The methionine that begins the target's chain is the most distinctive feature of this site: a flexible, greasy side chain at the very tip of the protein, next to an edge strand that a binder can pair with. The target is a guanylate kinase-like domain-containing protein from the Patescibacteria group. Guanylate kinases transfer phosphate from ATP to GMP.

Target sequence: MRLINFEMSKFLLLLGASGVGKSTIINELKKLDPRFVYISPFMTRPLREGEDEKVSVDKETFKELEDAGKFVIVNELYGISYGTPYEPIVDAFDSGNFPVLDFPISRLDVVKKIFPGQLYIVYVYPPSLEILRERLKSRPERMRESEEEIERMGESKETFELSVVNHEGHTKEVAETIYRGYLESLTKESKE

The binder is a 90-residue miniprotein built mainly from strands.

Starting binder: DDDDVDDDNEDLFAFIFKNGDEYRILIFFDRSLWVLEIDEDELDGRHILVDSPITIRDPDAPRNARVKVRRDGVSVEVEVDGDRLRIRVR

Modelled complex:
């Protein structure tokens, strides 16, 4: 029997509508520091282009995993179920790594309740709605999801540690800004 | 919110996982994660009690909290009582 305490670890929580380039930011973060580890969710929708780090399963498999207690968080958005697995989180903390979570803003309150004081929260904006629509024009379901999220941002009372705009061609600089803010949060007790 | 030590504690979470012949109990509280590792043989018909000092770092974290979770015949109760973390596994 052994009790182990993992101190100082925070999740990097990236929020933002589909199409804003969160996966590209995560890839740049991994280049900056290989300790960044994306916590791959299980989900009941097909993979999108560039989502090779997420796990797509059918609804029956998802239910089996949920019933087996494999998820610390389960949420649903637009008929799609998402499950955050526990094992990669434990592995990240055991290895001294920086776990990265990707959640819809509509479920932020659930994540805050589960991980109180353990989140560095970043909201990623598209450069404009026009650019977002252009990126998603061949995928109208994703476009609708993203437009609905941006509309809800106008009504949101949420505050974030950082908000960034992912300007085209500047994802490296955006990742550097996120990295610096995240590292600073690890050396502070909490907001001063 | 309320400082009741029943199941509605919003600031203390525990999860029971099994990895091979080992149970892992994850406890999220304050700005920390505790992992209690128990070999399946240690738990066979036994009651395990762990009582550890802690230092609460987040000034907004509750000084008293309790949660009870169950999975597959294993029951875990976790209590924070001032500067103590108590874990009971059955």
């Amino acid at each position: 029997m052994r009790l182990i305490n993992f101190e100082m670890s925070k999740f990097l929580l990236l929020l933002g509508a589909s199409g804003v380039g969160k996966s590209t930011i995560i890839n740049e973060l991994k280049k900056l520091d290989p300790r960044f580890v994306y916590i791959s969710p299980f989900m009941t929708r097909p993979l999108r282009e560039g989502e090779d780090e997420k796990v797509s399963v059918d609804k029956e498999t998802f239910k089996e995993l949920e019933d087996a207690g494999k998820f610390v968080i389960v949420n649903e958005l637009y008929g799609i179920s998402y499950g955050t697995p526990y094992e990669p989180i434990v592995d990240a903390f055991d290895s001294g790594n920086f776990p990265v979570l990707d959640f819809p803003i509509s479920r932020l309150d659930v994540v805050k309740k589960i991980f109180p004081g353990q989140l560095y929260i970043v909201y990623v904006y598209p450069p404009s709605l026009e650019i977002l629509r252009e990126r998603l024009k061949s995928r109208p379901e994703r476009m609708r999801e993203s437009e609905e999220e941006i509309e809800r941002m106008g009504e949101s009372k949420e505050t974030f540690e950082l908000s960034v705009v992912n300007h085209e061609g500047h994802t490296k600089e955006v990742a550097e800004t996120i990295y610096r803010g995240y590292l600073e949060s690890l050396t502070k007790e909490s907001k001063e | 919110d309320d400082d009741d030590v029943d199941d509605d504690n919003e600031d203390l979470f525990a999860f029971i996982f099994k990895n091979g012949d080992e149970y892992r109990i994850l406890i999220f509280f304050d700005r920390s994660l505790w992992v209690l590792e128990i070999d399946e043989d240690e738990l066979d018909g036994r009651h395990i009690l762990v009582d550890s000092p802690i230092t609460i770092r987040d000034p907004d974290a509750p000084r008293n909290a309790r949660v009870k979770v169950r999975r597959d015949g294993v029951s875990v109760e976790v209590e924070v009582d001032g500067d103590r973390l108590r874990i009971r596994v059955r």

All structures here are computed, and every claim about binding comes from a structure prediction model, not from a laboratory experiment.

In the starting model, the binder's strand 3 pairs with the target strand running from R2 to F6. Binder residues L36, E42, I48 and V50 surround the target's M1, while F13, F15, F17 and F28 cover a second greasy area around V72, I114 and F115. Each step below mutates the reference, meaning the best design so far.

### Step 1: N9→G with V35→I

How should the variant carrying N9→G and V35→I be ranked against the reference in binding the target?

Prediction: Level with the reference, which stays as it was. N9, in a loop, has no steady target contact, and neither does G9. In strand 3, V35 pairs backbone to backbone with the target's I4 and rests on F6. I35 keeps both contacts and adds V90. Valine and isoleucine are both greasy and similar in size, which probably explains the small effect.

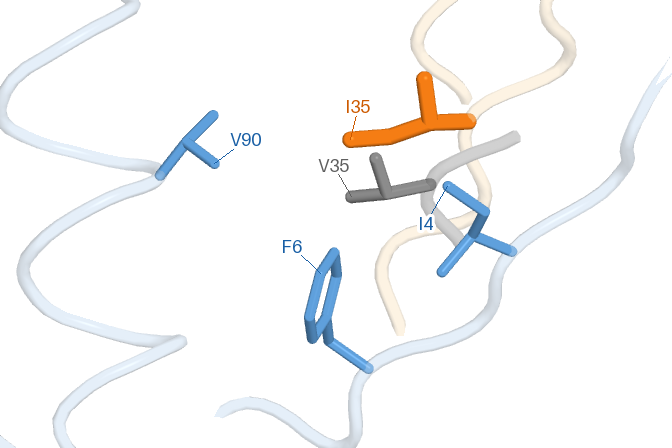
Close-up of V35→I with target residues I4, F6 and V90; the old side chain is gray, the new one orange and the target's residues blue. Throughout, dashed lines are the polar contacts of just the one model drawn; a bond that most other predictions lack is treated as absent in the text.

### Step 2: F28→H

If you tried F28→H in the binder, what outcome for binding would you anticipate?

Prediction: A decline, so F28 stays. In strand 2, F28 lies against the target's F115. With H28, the model no longer places the residue reliably. Histidine is smaller and more polar than phenylalanine, so it is likely a poorer partner for an aromatic, greasy surface.

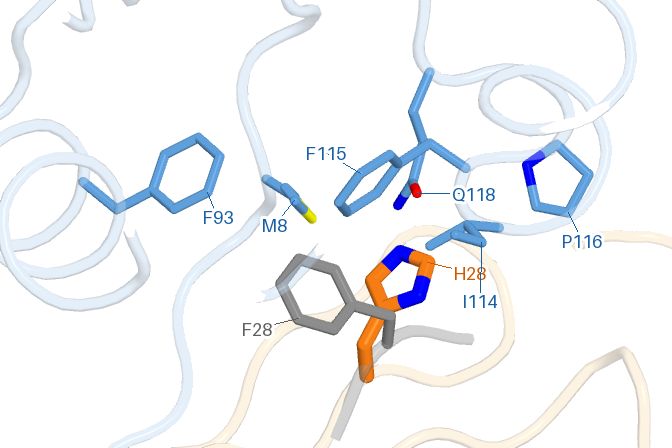
Close-up of F28→H with target residues M8, F93, I114, F115, P116 and Q118.

### Step 3: F15→M with R24→H

What do F15→M and R24→H together do to affinity for the target?

Prediction: They raise it, and both mutations enter the reference. In strand 1, F15 touches V72 and I114, while M15 keeps only V72. In strand 2, R24 has no steady contact, and H24 just grazes Y86. Nearby, F13 loses its contact with K113. The contacts thin out overall, so they don't explain the gain, and the two mutations can't be separated.

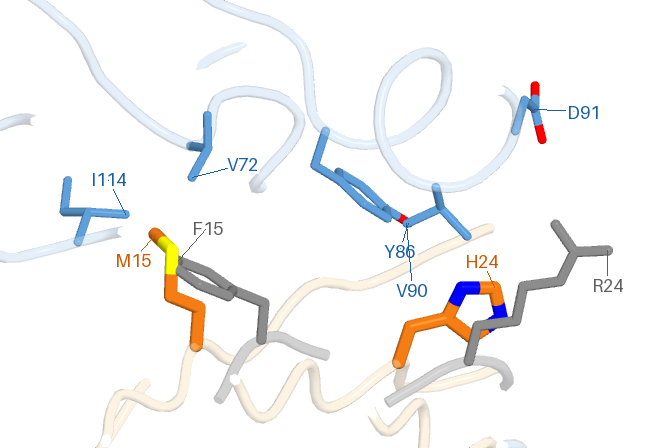
Close-up of F15→M and R24→H with target residues V72, Y86, V90, D91 and I114.

### Step 4: V35→A

Is this a worse binder after V35→A than the reference is?

Prediction: Yes, it binds worse, and V35 stays. V35 pairs with I4 through its backbone and covers F6 with its side chain. A35 has no dependable placement. Alanine is greasy but small, so lost bulk against F6 is a likely cause. That fits step 1, where the slightly larger isoleucine is tolerated.

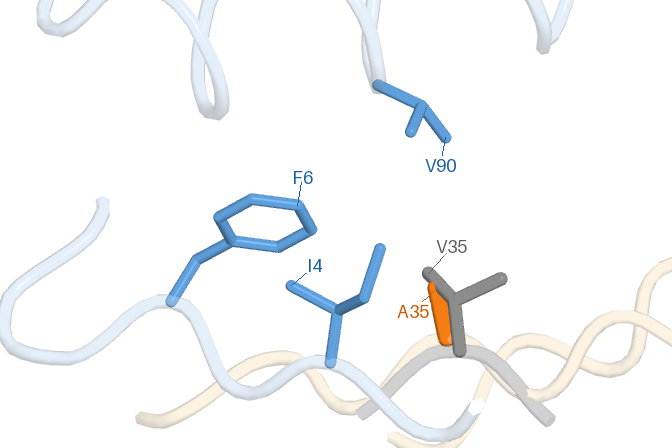
Close-up of V35→A with target residues I4, F6 and V90.

### Step 5: S32→N

Does the S32→N variant enhance binding of the binder to the target?

Prediction: Yes, it enhances binding, and N32 joins the reference. In strand 3, S32 lightly touches N5, F6 and M8, and N32 touches the same three just as lightly. Elsewhere, I48 loses its contact with M1. Asparagine is larger than serine and also polar, but nothing in the contacts accounts for the improvement.

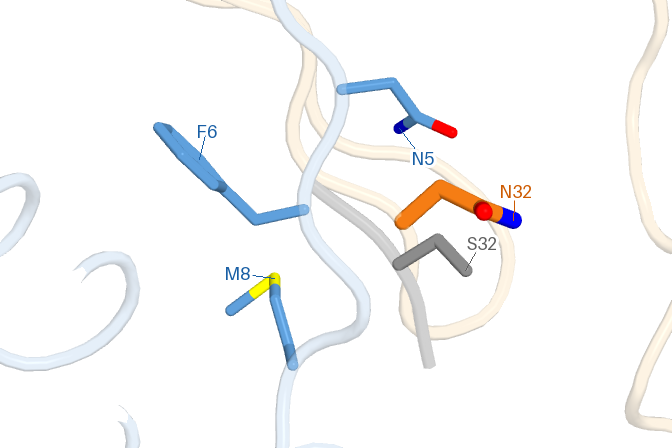
Close-up of S32→N with target residues N5, F6 and M8.

### Step 6: E10→D

Does E10→D impair binding of this binder to the target?

Prediction: No; binding is left intact, at about the same level, and the reference keeps E10. This loop residue only brushes P116, and D10 does the same. Both side chains are negatively charged and differ little in length, so a small effect is unsurprising.

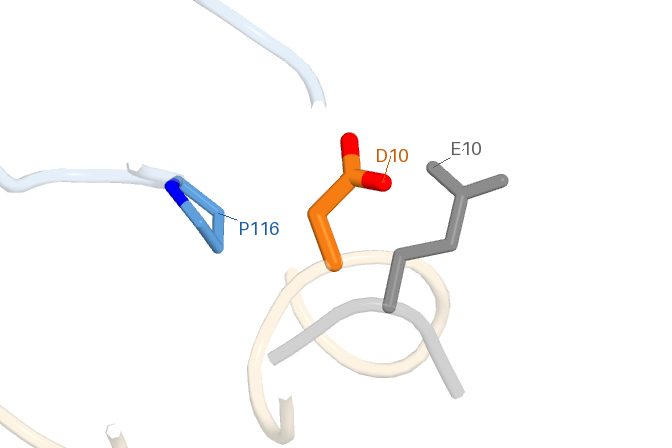
Close-up of E10→D with target residue P116, the old binder laid onto the new pose.

### Step 7: W34→R with R71→K

How should the variant carrying W34→R and R71→K be ranked against the reference?

Prediction: Far below the reference, which is unchanged. In strand 3, W34 covers the target's L3 and N5; in strand 5, R71 rests on G69. Neither replacement is placed with confidence. R71→K keeps the positive charge, whereas W34→R swaps a broad aromatic surface for a charged chain. Suspicion therefore falls on position 34, but the step doesn't isolate it.

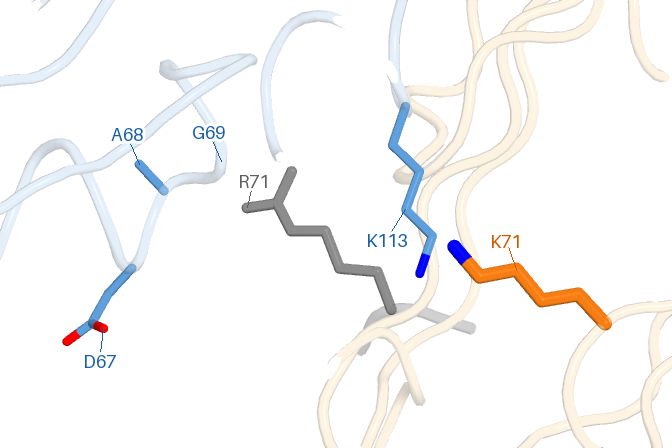
Close-up of R71→K with target residues D67, A68, G69 and K113, the variant laid onto the earlier design's pose.

### Step 8: L36→Y with E42→H

If you tried L36→Y and E42→H in the binder, what outcome for binding would you anticipate?

Prediction: A large decline, so both original residues stay. In strand 3, L36 nestles against M1 and L3. From a loop, the side chain of E42 hydrogen-bonds to the backbone of M1 and also touches that residue. Neither new residue has a trustworthy position. Tyrosine is bulkier than leucine, and histidine lacks glutamate's negative charge; either change could disturb the grip on M1.

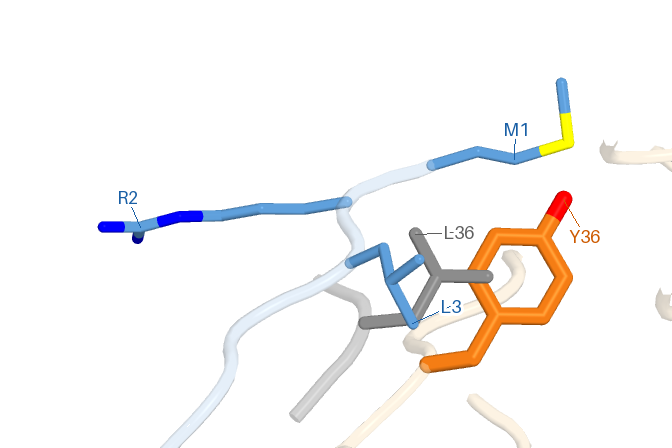
Close-up of L36→Y with target residues M1, R2 and L3.

### Step 9: L36→K with R57→N

What do L36→K and R57→N together do to affinity for the target?

Prediction: They lower it sharply, and neither is kept. L36 is the same greasy contact with M1 and L3, while R57, in a loop, forms a salt bridge with the target's E7. The model gives no reliable placement for K36 or N57. Lysine would bring charge to a greasy spot, and asparagine can't replace the salt bridge, so both may contribute.

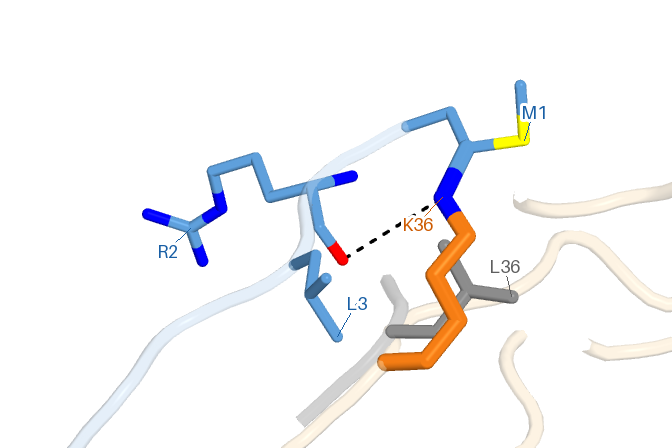
Close-up of L36→K with target residues M1, R2 and L3.

### Step 10: L33→F with V50→Y

Is this a worse binder after L33→F and V50→Y than the reference is?

Prediction: Yes, it binds far worse, and the reference stands. In strand 3, L33 hydrogen-bonds through its backbone to N5 and F6, while its side chain covers F6 and M8. In strand 4, V50 sits against M1. Neither aromatic replacement settles into a confident position. Both are larger than what they replace, so crowding is a reasonable guess, with the blame undivided.

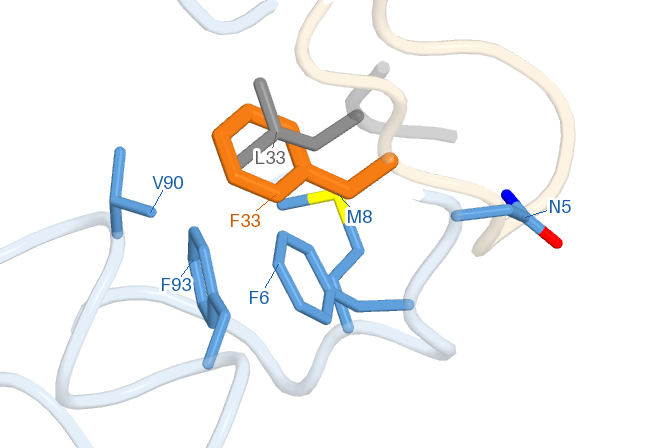
Close-up of L33→F with target residues N5, F6, M8, V90 and F93.

### Step 11: D11→E, F17→Y and L33→E

Does the variant with D11→E, F17→Y and L33→E enhance binding of the binder to the target?

Prediction: No, it reduces binding severely, and none of the three is carried forward. D11, in a loop, has no steady contact. F17, in strand 1, meets G69, F71, V72 and Y86, and L33 covers F6 and M8. All three new residues lack a dependable placement. L33→E puts a negative charge where a greasy side chain was, making it a plausible main culprit, though not a proven one.

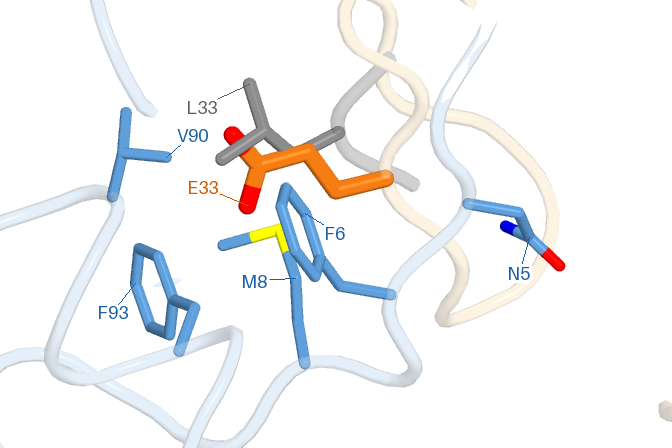
Close-up of L33→E with target residues N5, F6, M8, V90 and F93.

### Step 12: D2→H, N19→D and E37→F

Do D2→H, N19→D and E37→F together impair binding of this binder to the target?

Prediction: No, they improve binding, and all three join the reference. Position 2, in a loop, has no steady contact before or after. In strand 1, N19 hydrogen-bonds to E87; D19 instead forms a salt bridge with K70, though it lies near the like-charged E87. In strand 3, E37 loses its salt bridge with R2, but F37 keeps the backbone pairing and covers R2 and I4. V35 also gains contact with I4. The added greasy contact and the new salt bridge may both help; their shares are unknown.

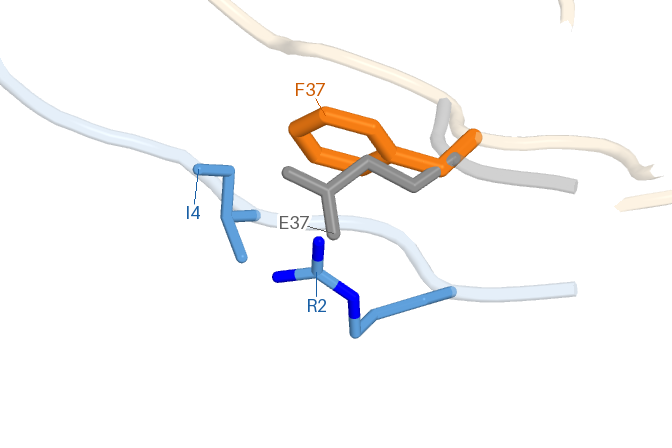
Close-up of E37→F with target residues R2 and I4.

### Step 13: F13→G with D60→N

How should the variant carrying F13→G and D60→N be ranked against the reference?

Prediction: Above the reference, which now takes in both mutations. In strand 1, F13 lies on I114 and P116, and G13 only grazes them. In a loop, D60 has no steady contact, while N60 lightly touches E189. Elsewhere, R31 gains a salt bridge with E7 and a side-chain hydrogen bond to the backbone of M8, and D58 gains one to the backbone of S190. These new polar contacts may outweigh what F13 gives up, but neither mutation can claim the gain.

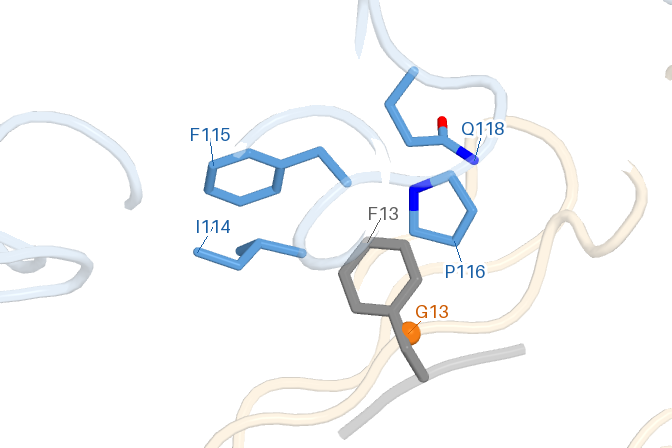
Close-up of F13→G with target residues I114, F115, P116 and Q118.

### Step 14: L12→I with D30→E

If you tried L12→I and D30→E in the binder, what outcome for binding would you anticipate?

Prediction: An improvement, and both mutations are kept. Each sits in a loop, and each swap preserves chemical character. Position 12 brushes P116 before and after, and position 30 does the same with Q118. Meanwhile R31 loses its salt bridge with E7, and R57 loses its packing against E7. The contacts offer no explanation for the gain.

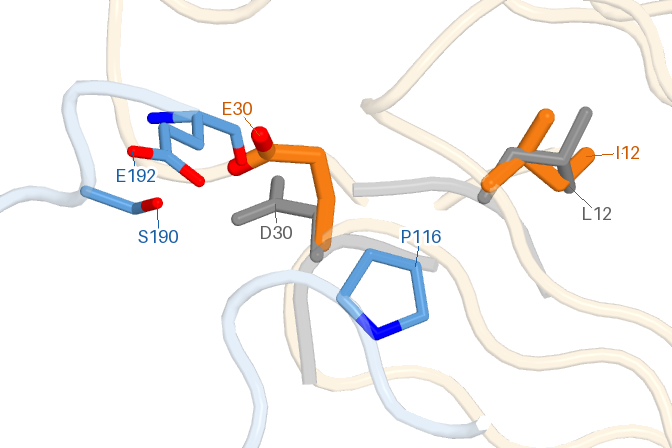
Close-up of L12→I and D30→E with target residues P116, S190 and E192.

### Step 15: F17→M, K18→Y and L36→F

What do F17→M, K18→Y and L36→F together do to affinity for the target?

Prediction: They lower it drastically, so the reference is untouched. In strand 1, M17 still meets F71 and V72 and gains G69, but loses Y86. K18 only skims A68, G69, K70 and Y86, whereas Y18 pairs with G69 through its backbone. F36 keeps M1 and L3 and adds R2. Elsewhere, D19 loses its salt bridge with K70, and L26 loses V90. Those losses may matter more than the local gains, but the three mutations can't be told apart.

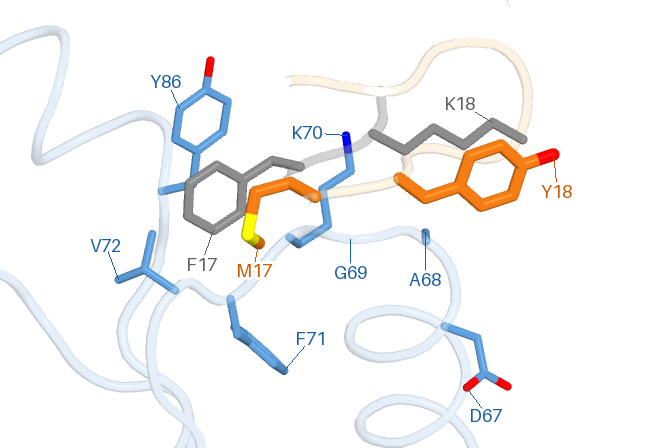
Close-up of F17→M and K18→Y with target residues D67, A68, G69, K70, F71, V72 and Y86.

### Step 16: R31→F

Is this a worse binder after R31→F than the reference is?

Prediction: Yes, it binds worse, and R31 stays. From its loop, the R31 side chain hydrogen-bonds to the backbone of M8 and L186 and rests on S9 and L186. F31 keeps the backbone pairing with M8 but otherwise only settles on K10. Phenylalanine's side chain can't form those hydrogen bonds, which likely explains the loss.

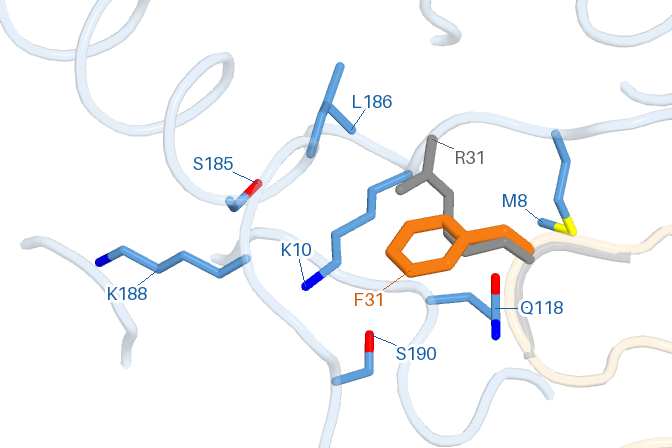
Close-up of R31→F with target residues M8, K10, Q118, S185, L186, K188 and S190.

### What this target wants

The reference from step 14 is the overall best, and it is predicted to bind far better than the starting design.

Final binder: DHDDVDDDNEDIGAMIFKDGDEYHILIFFERNLWVLFIDEDELDGRHILVDSPITIRDPNAPRNARVKVRRDGVSVEVEVDGDRLRIRVR

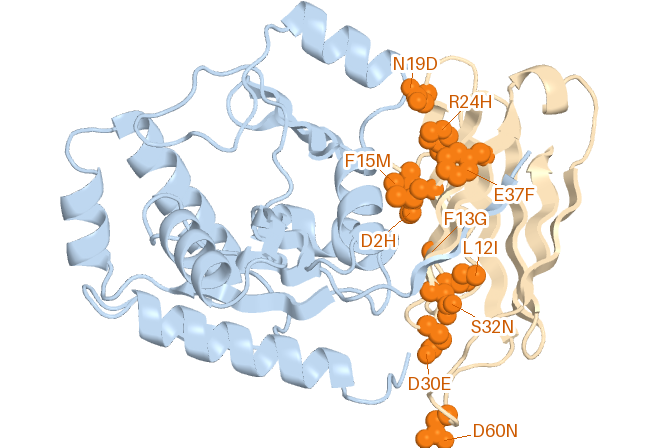
The whole final complex, with the target pale blue, the binder pale orange, and the side chains that differ from the start shown as orange spheres.

The predictions favor a binder whose strand 3 pairs with the target's R2–F6 strand and presents mostly greasy side chains. At position 35, valine serves well and isoleucine about equally, but alanine falls short. Leucine is the safe choice at 33 and 36: every replacement tried there comes with a large predicted loss, though always alongside other mutations. Keeping W34 over L3 and N5 looks wise on similar, unisolated evidence. Phenylalanine at 37 is compatible with a better design, even without the salt bridge to R2.

Around M1, it makes sense to keep the greasy I48 and V50 together with E42, whose side chain holds the M1 backbone. On the second greasy area, F28 should stay aromatic rather than become histidine, and F17 is best left alone, since both variants containing a change there fare badly. F13, by contrast, can become glycine when D60 becomes asparagine.

Polar side chains belong at particular places. R31 should keep its hydrogen bonds to the M8 and L186 backbone, and an acid at 19 can reach K70. N32 is favored over serine, for reasons the contacts don't show. Above all, the predictions warn against placing charge or extra bulk in the greasy strand 3 positions facing M1, L3, F6 and M8.